# Reading a minibinder interface on a flax S-protein homolog

The surface covered by this 90-residue minibinder is an exposed β-strand of an S-protein homolog from Linum (flax), along with neighboring strands and loops. It mixes open backbone, hydrophobic side chains and several acidic residues. All structures and outcomes here were computed, and none was measured in an experiment.

Target sequence: MVRPSIGQTRAIQVINKLSSKVLIVHCQSKDDDMGAHAISFNESISWQFELDIIGGTLFWCNLAVEDRRLSFVAYDADRHGNFYISVWEVCDDGLFGRYVSGVYRHFICRWNSSGKDCGYP

Starting binder: ELPPEERVRAFFYQFRDGSIVITVTAPRGVRLSLRGYRVTRRIDGPFAVHTVDLPPAADPDALLRRAFGIMVALYIQARRAVRAAKARRR

Computed backbone of the complex, before any changes:
Amino acid sequence: MVRPSIGQTRAIQVINKLSSKVLIVHCQSKDDDMGAHAISFNESISWQFELDIIGGTLFWCNLAVEDRRLSFVAYDADRHGNFYISVWEVCDDGLFGRYVSGVYRHFICRWNSSGKDCGYP
Amino acid sequence: ELPPEERVRAFFYQFRDGSIVITVTAPRGVRLSLRGYRVTRRIDGPFAVHTVDLPPAADPDALLRRAFGIMVALYIQARRAVRAAKARRR
Repeated sequence: MVRPSIGQTRAIQVINKLSSKVLIVHCQSKDDDMGAHAISFNESISWQFELDIIGGTLFWCNLAVEDRRLSFVAYDADRHGNFYISVWEVCDDGLFGRYVSGVYRHFICRWNSSGKDCGYP
Repeated sequence: ELPPEERVRAFFYQFRDGSIVITVTAPRGVRLSLRGYRVTRRIDGPFAVHTVDLPPAADPDALLRRAFGIMVALYIQARRAVRAAKARRR
């Protein structure tokens, strides 16, 4: 018997910190394609997804600004389900991550990185 | 990857002035509502696109918390409607 609850959902946020640049973000999982979105400077997009009860949930995102690209794993249930970085700040030197309530942000990876090369095992 | 009758997308976008637009896209047969909020609905092919507009607020953190709450509530409502419709097709 399946009992859906609010505790089975997670959210991620992507913030464009690139002055005078439009950021294209496309996030997806095996079951959900969130589509490509354009984000202007100091604007953000946040979206909701549901955790897979049996299998691990993996959301990955592709970022594009002009000719720069960056791919990263925005959520991975198999790594650690109790906490995760949920806010992704996109800056000139690359991608930073932090918790929603946290003020301390962590450098994740440089532009033109992808997947596991993005400082994420 | 999921067929259109099972797709639910929920996100919100925050503009530079702090205002927020929440968007929840569900299959065409789904109609979402939330007490205390105007939910605008538009059909886009096989989908029903629902939006809620929030103006800038004096307390931007409270506005974000409200936006997350609205997004989650509509998302859960949409997922439940999709699951119920899928169960009836069996």

In the starting model, the binder's first strand paired with the target, with A10, F12 and Q14 making backbone hydrogen bonds to target Q48, S46 and S44. The intervening side chains, F11, Y13 and F15, rested on the target. The binder's helix added packing through F68, M71, Y75 and I76, while its R79 and R83 formed salt bridges with target E50.

Each candidate was compared with the parent, meaning the best design up to that point. Residues belong to the binder unless labeled as the target's.

## 1. Y13->I

With Y13->I, predicted affinity fell. The tyrosine had packed against target I39, E43, S44 and I45, and hydrogen-bonded to target E43 and the backbone of target S40. Isoleucine is shorter and has no hydroxyl, which may explain why this candidate could not be placed reliably.

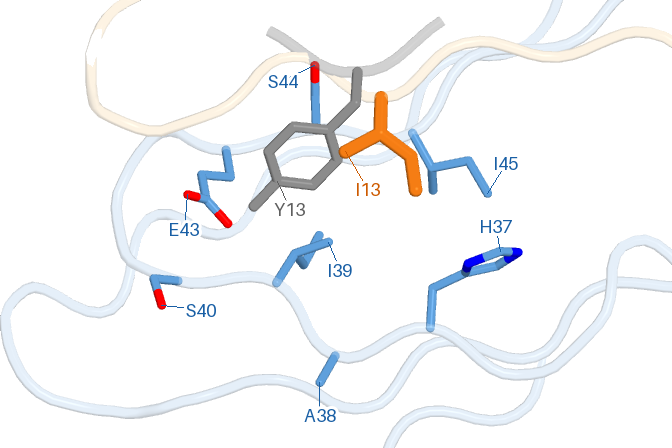
Y13->I near target I39, S40, E43 and I45, with the old side chain gray, the new one orange and target residues blue. In every panel, a dashed line is a polar contact in that particular model; the text follows the consensus of the predictions, so the two can differ.

## 2. F11->W

F11->W was predicted to bind more tightly. On the pairing strand, phenylalanine had touched target H37, I45 and W47, whereas tryptophan kept only the latter two. Its broader ring may cover that hydrophobic patch better, though the contacts alone do not explain the gain. This candidate became the parent.

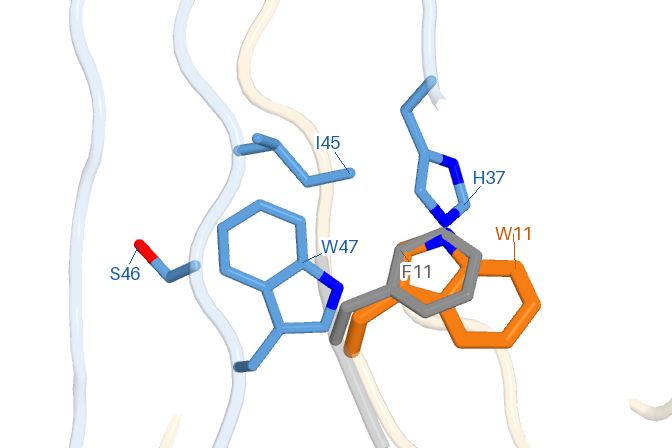
F11->W beside target H37, I45 and W47.

## 3. Y13->T + R16->M

The predicted effect of Y13->T + R16->M was strongly negative, and no dependable binding mode emerged. R16, in the loop after the strand, had leaned on target E43 and made a backbone hydrogen bond to it. Methionine could in principle keep that bond, while threonine cannot match tyrosine's reach. Position 13 is thus the likelier cause, although the mutations were not separated.

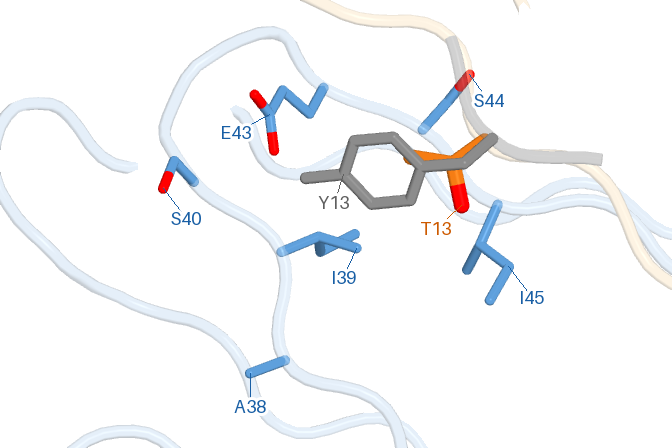
Y13->T among target I39, S40, E43 and I45.

## 4. Y13->V + R16->K

Y13->V + R16->K was expected to be a much weaker binder, and its position on the target was uncertain. Lysine preserved the positive charge near target E43, but valine removed both ring and hydroxyl at position 13. Valine generally suits β-strands, yet that preference apparently could not make up for the missing interactions.

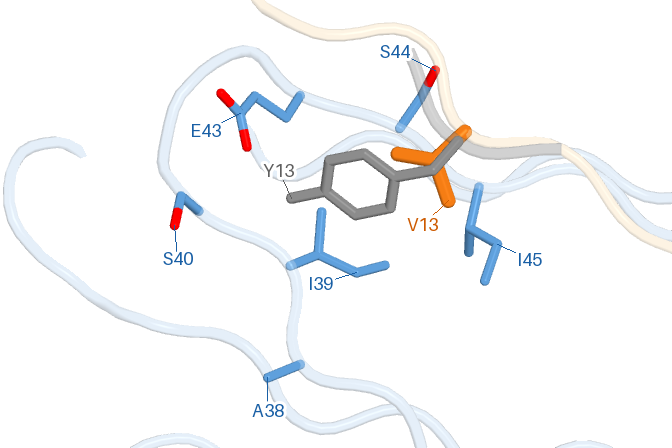
Y13->V laid onto the parent's pose, near target I39, S40, E43 and I45.

## 5. E1->N

E1->N left predicted affinity about the same. The N-terminal glutamate had no stable partner, and asparagine only grazed the target loop from K30 to D33. Elsewhere, Y13 lost its packing against target S44. Removing a negative charge near three aspartates might seem helpful, but a chain end is probably too mobile to gain much. The parent was kept.

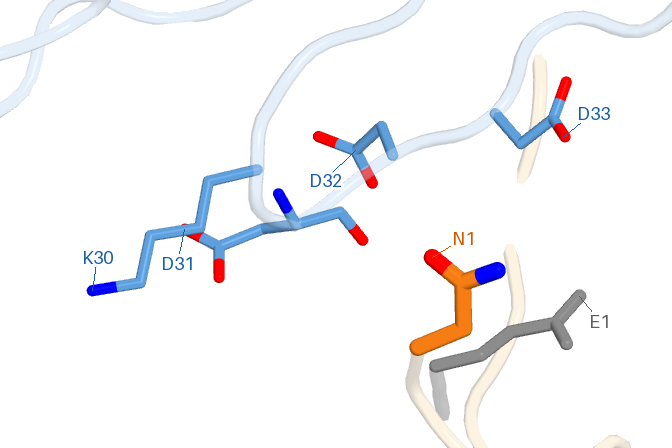
E1->N next to target K30, D31, D32 and D33.

## 6. R16->A

Predicted affinity rose with R16->A. Alanine retained both the packing and the backbone hydrogen bond with target E43, suggesting that arginine's long, charged side chain was unnecessary. On the helix, Y75 gained contact with target F49 and a hydrogen bond to the backbone of target E50, while Y13 lost contact with target S44. A small loop residue may have let the binder settle more favorably. The new parent carried W11 and A16.

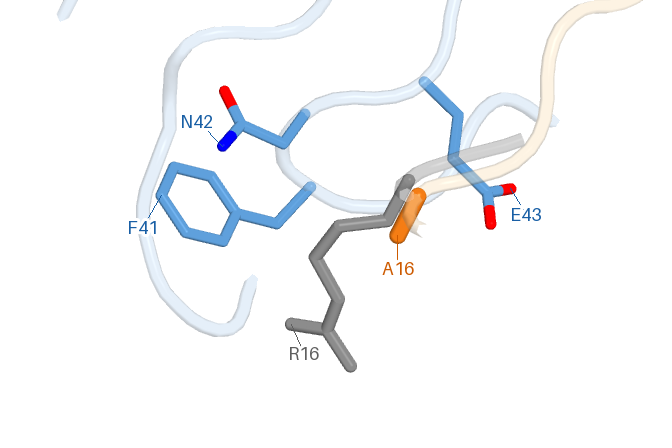
R16->A beside target F41, N42 and E43.

## 7. E1->Y

E1->Y was computed to be roughly neutral. Where glutamate had only brushed target D31, tyrosine hydrogen-bonded to target Q28 and lay along target K30 through D33. The cost of ordering a flexible terminus may have offset these additions, and the mutation was not carried forward.

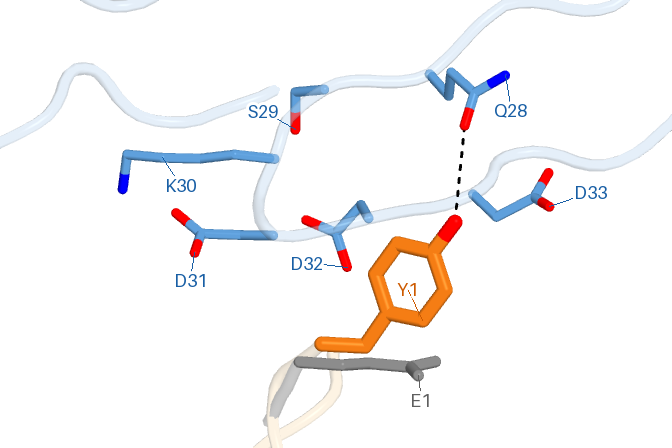
E1->Y with target Q28 and K30 through D33.

## 8. R9->Y + A16->W

Predicted affinity fell sharply for R9->Y + A16->W, which gave no trustworthy complex. In the parent, R9, at the start of the pairing strand, formed a salt bridge with target D32, and A16 sat against target E43. Tyrosine removed the charge, while tryptophan may have crowded the loop. Either or both could be responsible.

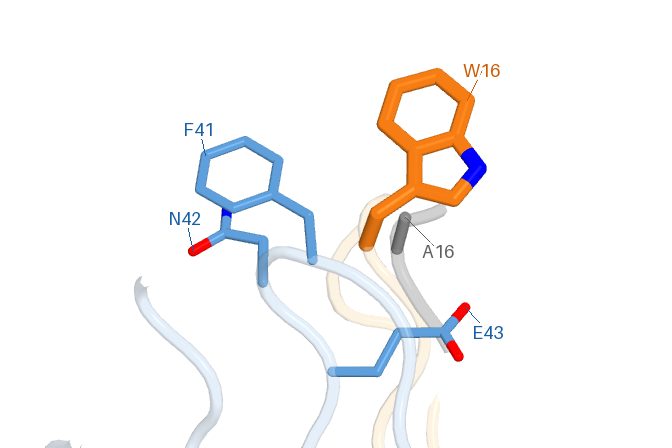
A16->W near target F41, N42 and E43.

## 9. R9->E + R80->V

R9->E + R80->V was computed to be highly unfavorable, with the binder's placement unresolved. Glutamate put a negative charge where arginine had paired with target D32, so repulsion is a plausible cause. R80, on the helix, had made only glancing contact with target I6, but valine is a poor helix former and may have contributed.

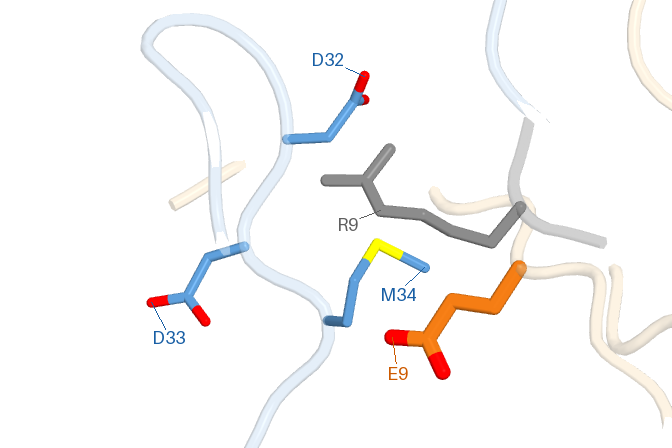
R9->E facing target D32, D33 and M34.

## 10. F15->I

F15->I was predicted to bind far more weakly. Phenylalanine, at the end of the pairing strand, had rested against target E43, and the isoleucine candidate found no convincing fit. Hydrophobicity alone seems insufficient here: a flat ring may cover the glutamate's carbon chain in a way that a branched side chain cannot.

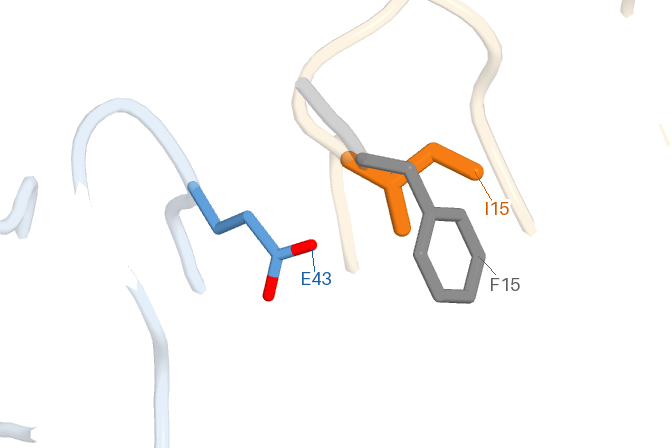
F15->I beside target E43.

## 11. F15->R

The predicted effect of F15->R was negative. Despite its complementary charge, arginine formed no salt bridge with target E43 and merely skimmed that residue and target N42. M71 gained contact with target S46, but this apparently did not compensate for the lost ring packing.

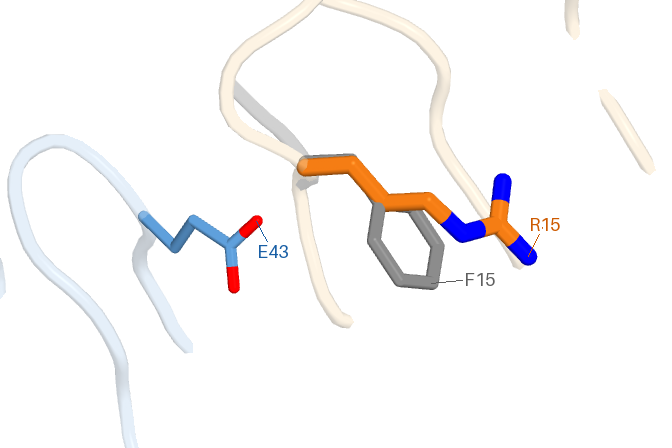
F15->R beside target E43.

## 12. Y13->M

With Y13->M, predicted affinity fell steeply, and no reliable arrangement was found. Methionine is long and hydrophobic, but its side chain cannot reproduce tyrosine's hydrogen bonds to target S40 and E43. Together with the isoleucine result, this suggests that the site needs more than a greasy group against target I39 and I45.

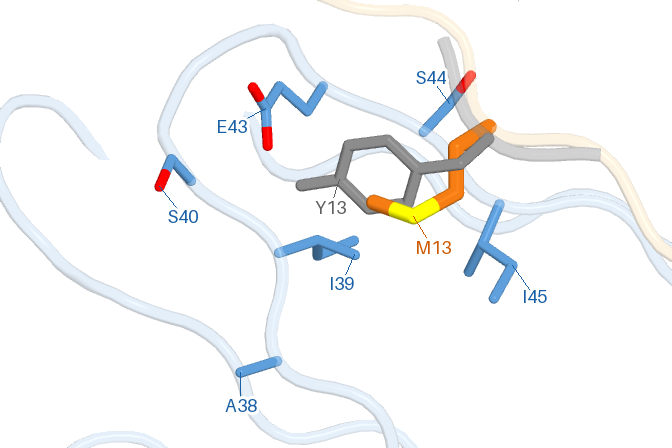
Y13->M among target I39, S40, E43 and I45.

## 13. E1->N + V72->R

E1->N + V72->R was expected to be a stronger binder. From the helix, valine had scarcely reached target T9 and Q48. Arginine hydrogen-bonded to target T9 and packed against target Q48 and Y84. F68 also gained contact with target Q13, and R83 with target I6 and the backbone of target S5.

N1 only brushed the target loop from K30 to D33 and had been neutral alone in an earlier parent, so R72 probably supplied the gain. Both mutations joined W11 and A16 in the new parent.

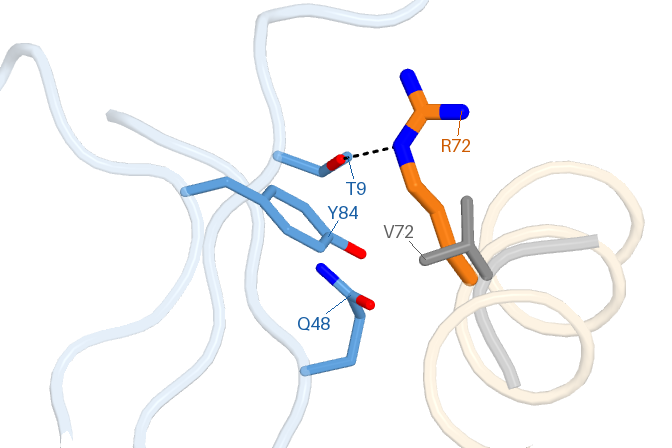
V72->R with target T9, Q48 and Y84.

## 14. R9->M

R9->M made little difference to predicted affinity. In this parent, R9 no longer paired with target D32 and only grazed target D33 and M34. Methionine packed against target M34, apparently exchanging one marginal contact for another, and R9 stayed.

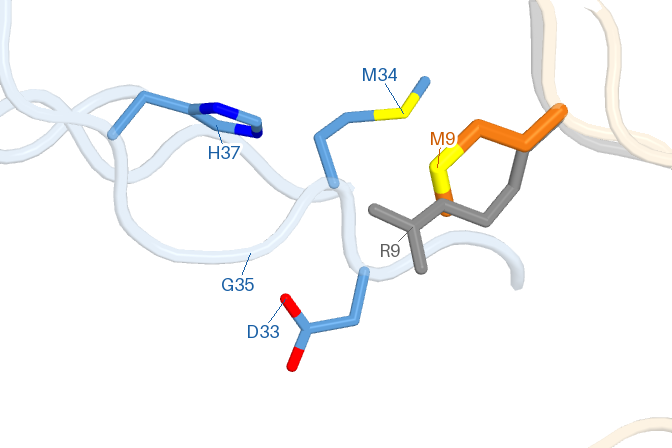
R9->M near target D33, M34 and H37.

## 15. R72->H

R72->H was predicted to bind about as tightly as the parent, which was retained. Histidine kept the hydrogen bond to target T9 and the packing against target Q48, trading contact with target Y84 for packing against target T9. Arginine's full length and charge therefore seem dispensable.

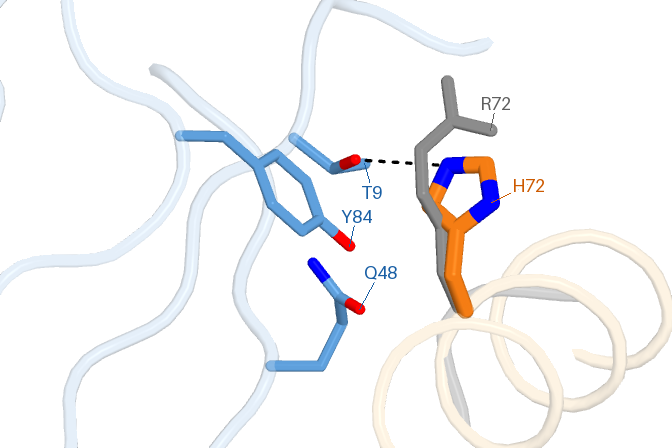
R72->H beside target T9, Q48 and Y84.

## 16. Y13->T + F15->R

Y13->T + F15->R was computed to be unfavorable. Of tyrosine's partners, threonine kept only target I45, while R15 hardly met target N42 and E43. The binder shifted, losing the backbone hydrogen bonds from A10 to target Q48 and from A16 to target E43, as well as W11's contact with target W47. One or both of the replaced rings probably helped hold the strand in position.

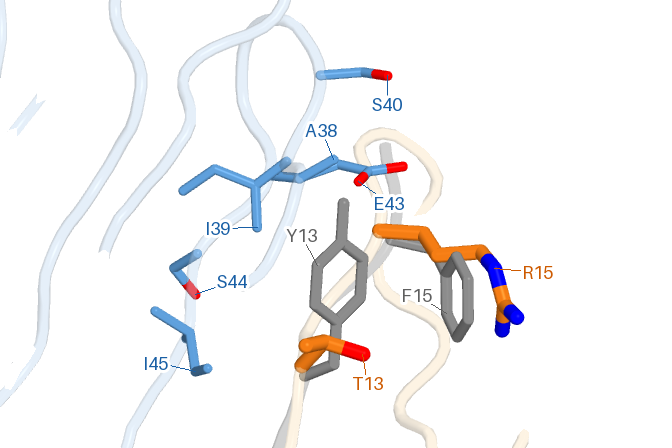
Y13->T + F15->R near target I39, S40, E43 and I45.

## 17. R72->Q

Predicted affinity held steady with R72->Q, and the parent was unchanged. Glutamine reproduced arginine's hydrogen bond to target T9 and its packing against target Q48 and Y84. Since glutamine is uncharged, reach and hydrogen bonding look like the useful properties here.

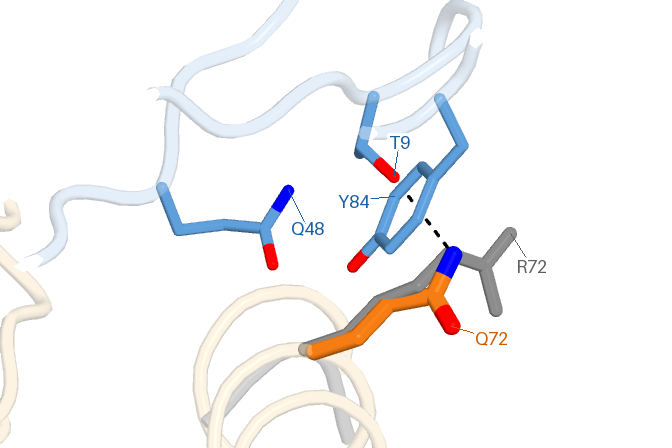
R72->Q beside target T9, Q48 and Y84.

## 18. R9->A

The predicted effect of R9->A was negligible, and it was not adopted. Arginine's faint contacts with target D33 and M34 disappeared, and alanine made no lasting ones. Position 9 thus seemed to contribute little in this parent, although tolerating a small residue does not imply tolerating an acidic one.

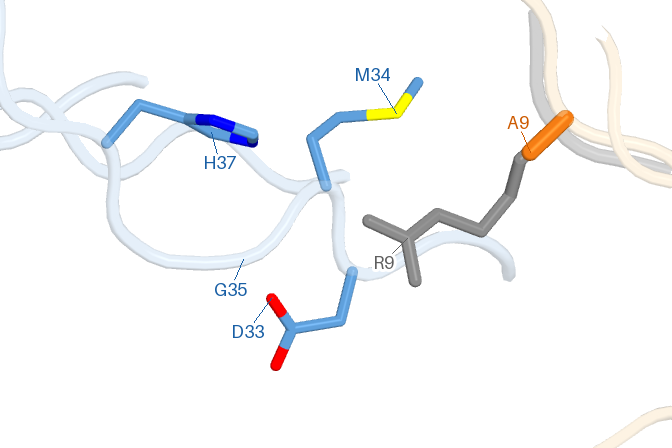
R9->A near target D33, M34 and H37.

## 19. Y13->T + T25->I

Y13->T + T25->I was expected to be a far weaker binder. T13 lost tyrosine's hydrogen bonds and only skimmed target S44 and I45. The binder moved, again separating A10, W11 and A16 from target Q48, W47 and E43, respectively. New contacts, F68 against target Q48 and an R72 salt bridge with target E50, did not appear to compensate. Position 25, on the second strand, had no consistent target contact before or after, though an effect on the binder's fold cannot be excluded.

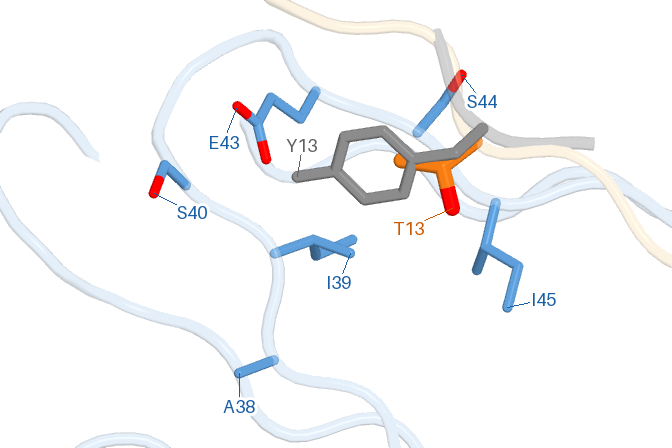
Y13->T with target I39, S40, E43, S44 and I45.

## The best design and what the target wants

Candidate 13 ranked best overall. It carried E1->N + F11->W + R16->A + V72->R and was predicted to bind far more tightly than the start, with a confidently modeled interface.

Final binder: NLPPEERVRAWFYQFADGSIVITVTAPRGVRLSLRGYRVTRRIDGPFAVHTVDLPPAADPDALLRRAFGIMRALYIQARRAVRAAKARRR

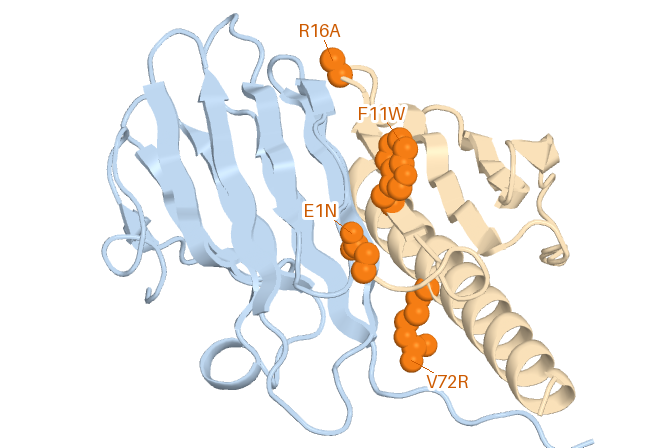
The final complex, with the target pale blue, the binder pale orange and side chains that differ from the start as orange spheres.

The predictions favor a binder strand that pairs with target S44, S46 and Q48 and presents aromatic side chains at positions 11, 13 and 15. Tryptophan suits position 11, over target I45 and W47, and phenylalanine suits position 15, against target E43. Position 13 favors tyrosine, which combines packing with hydrogen bonds. In the following loop, alanine is enough at position 16.

On the helix, the models favor a polar residue at position 72 that can hydrogen-bond to target T9, with arginine, histidine and glutamine performing similarly. F68, M71, Y75 and I76 supply packing, and R79 and R83 pair with target E50, although none of these was varied. Positions 1 and 9 accepted several substitutions with little predicted change.

The predictions argue most clearly against replacing the ring at 13 or 15 with a nonaromatic side chain. Bulk at 16 and a negative charge at 9 also look risky, but that evidence comes only from paired mutations.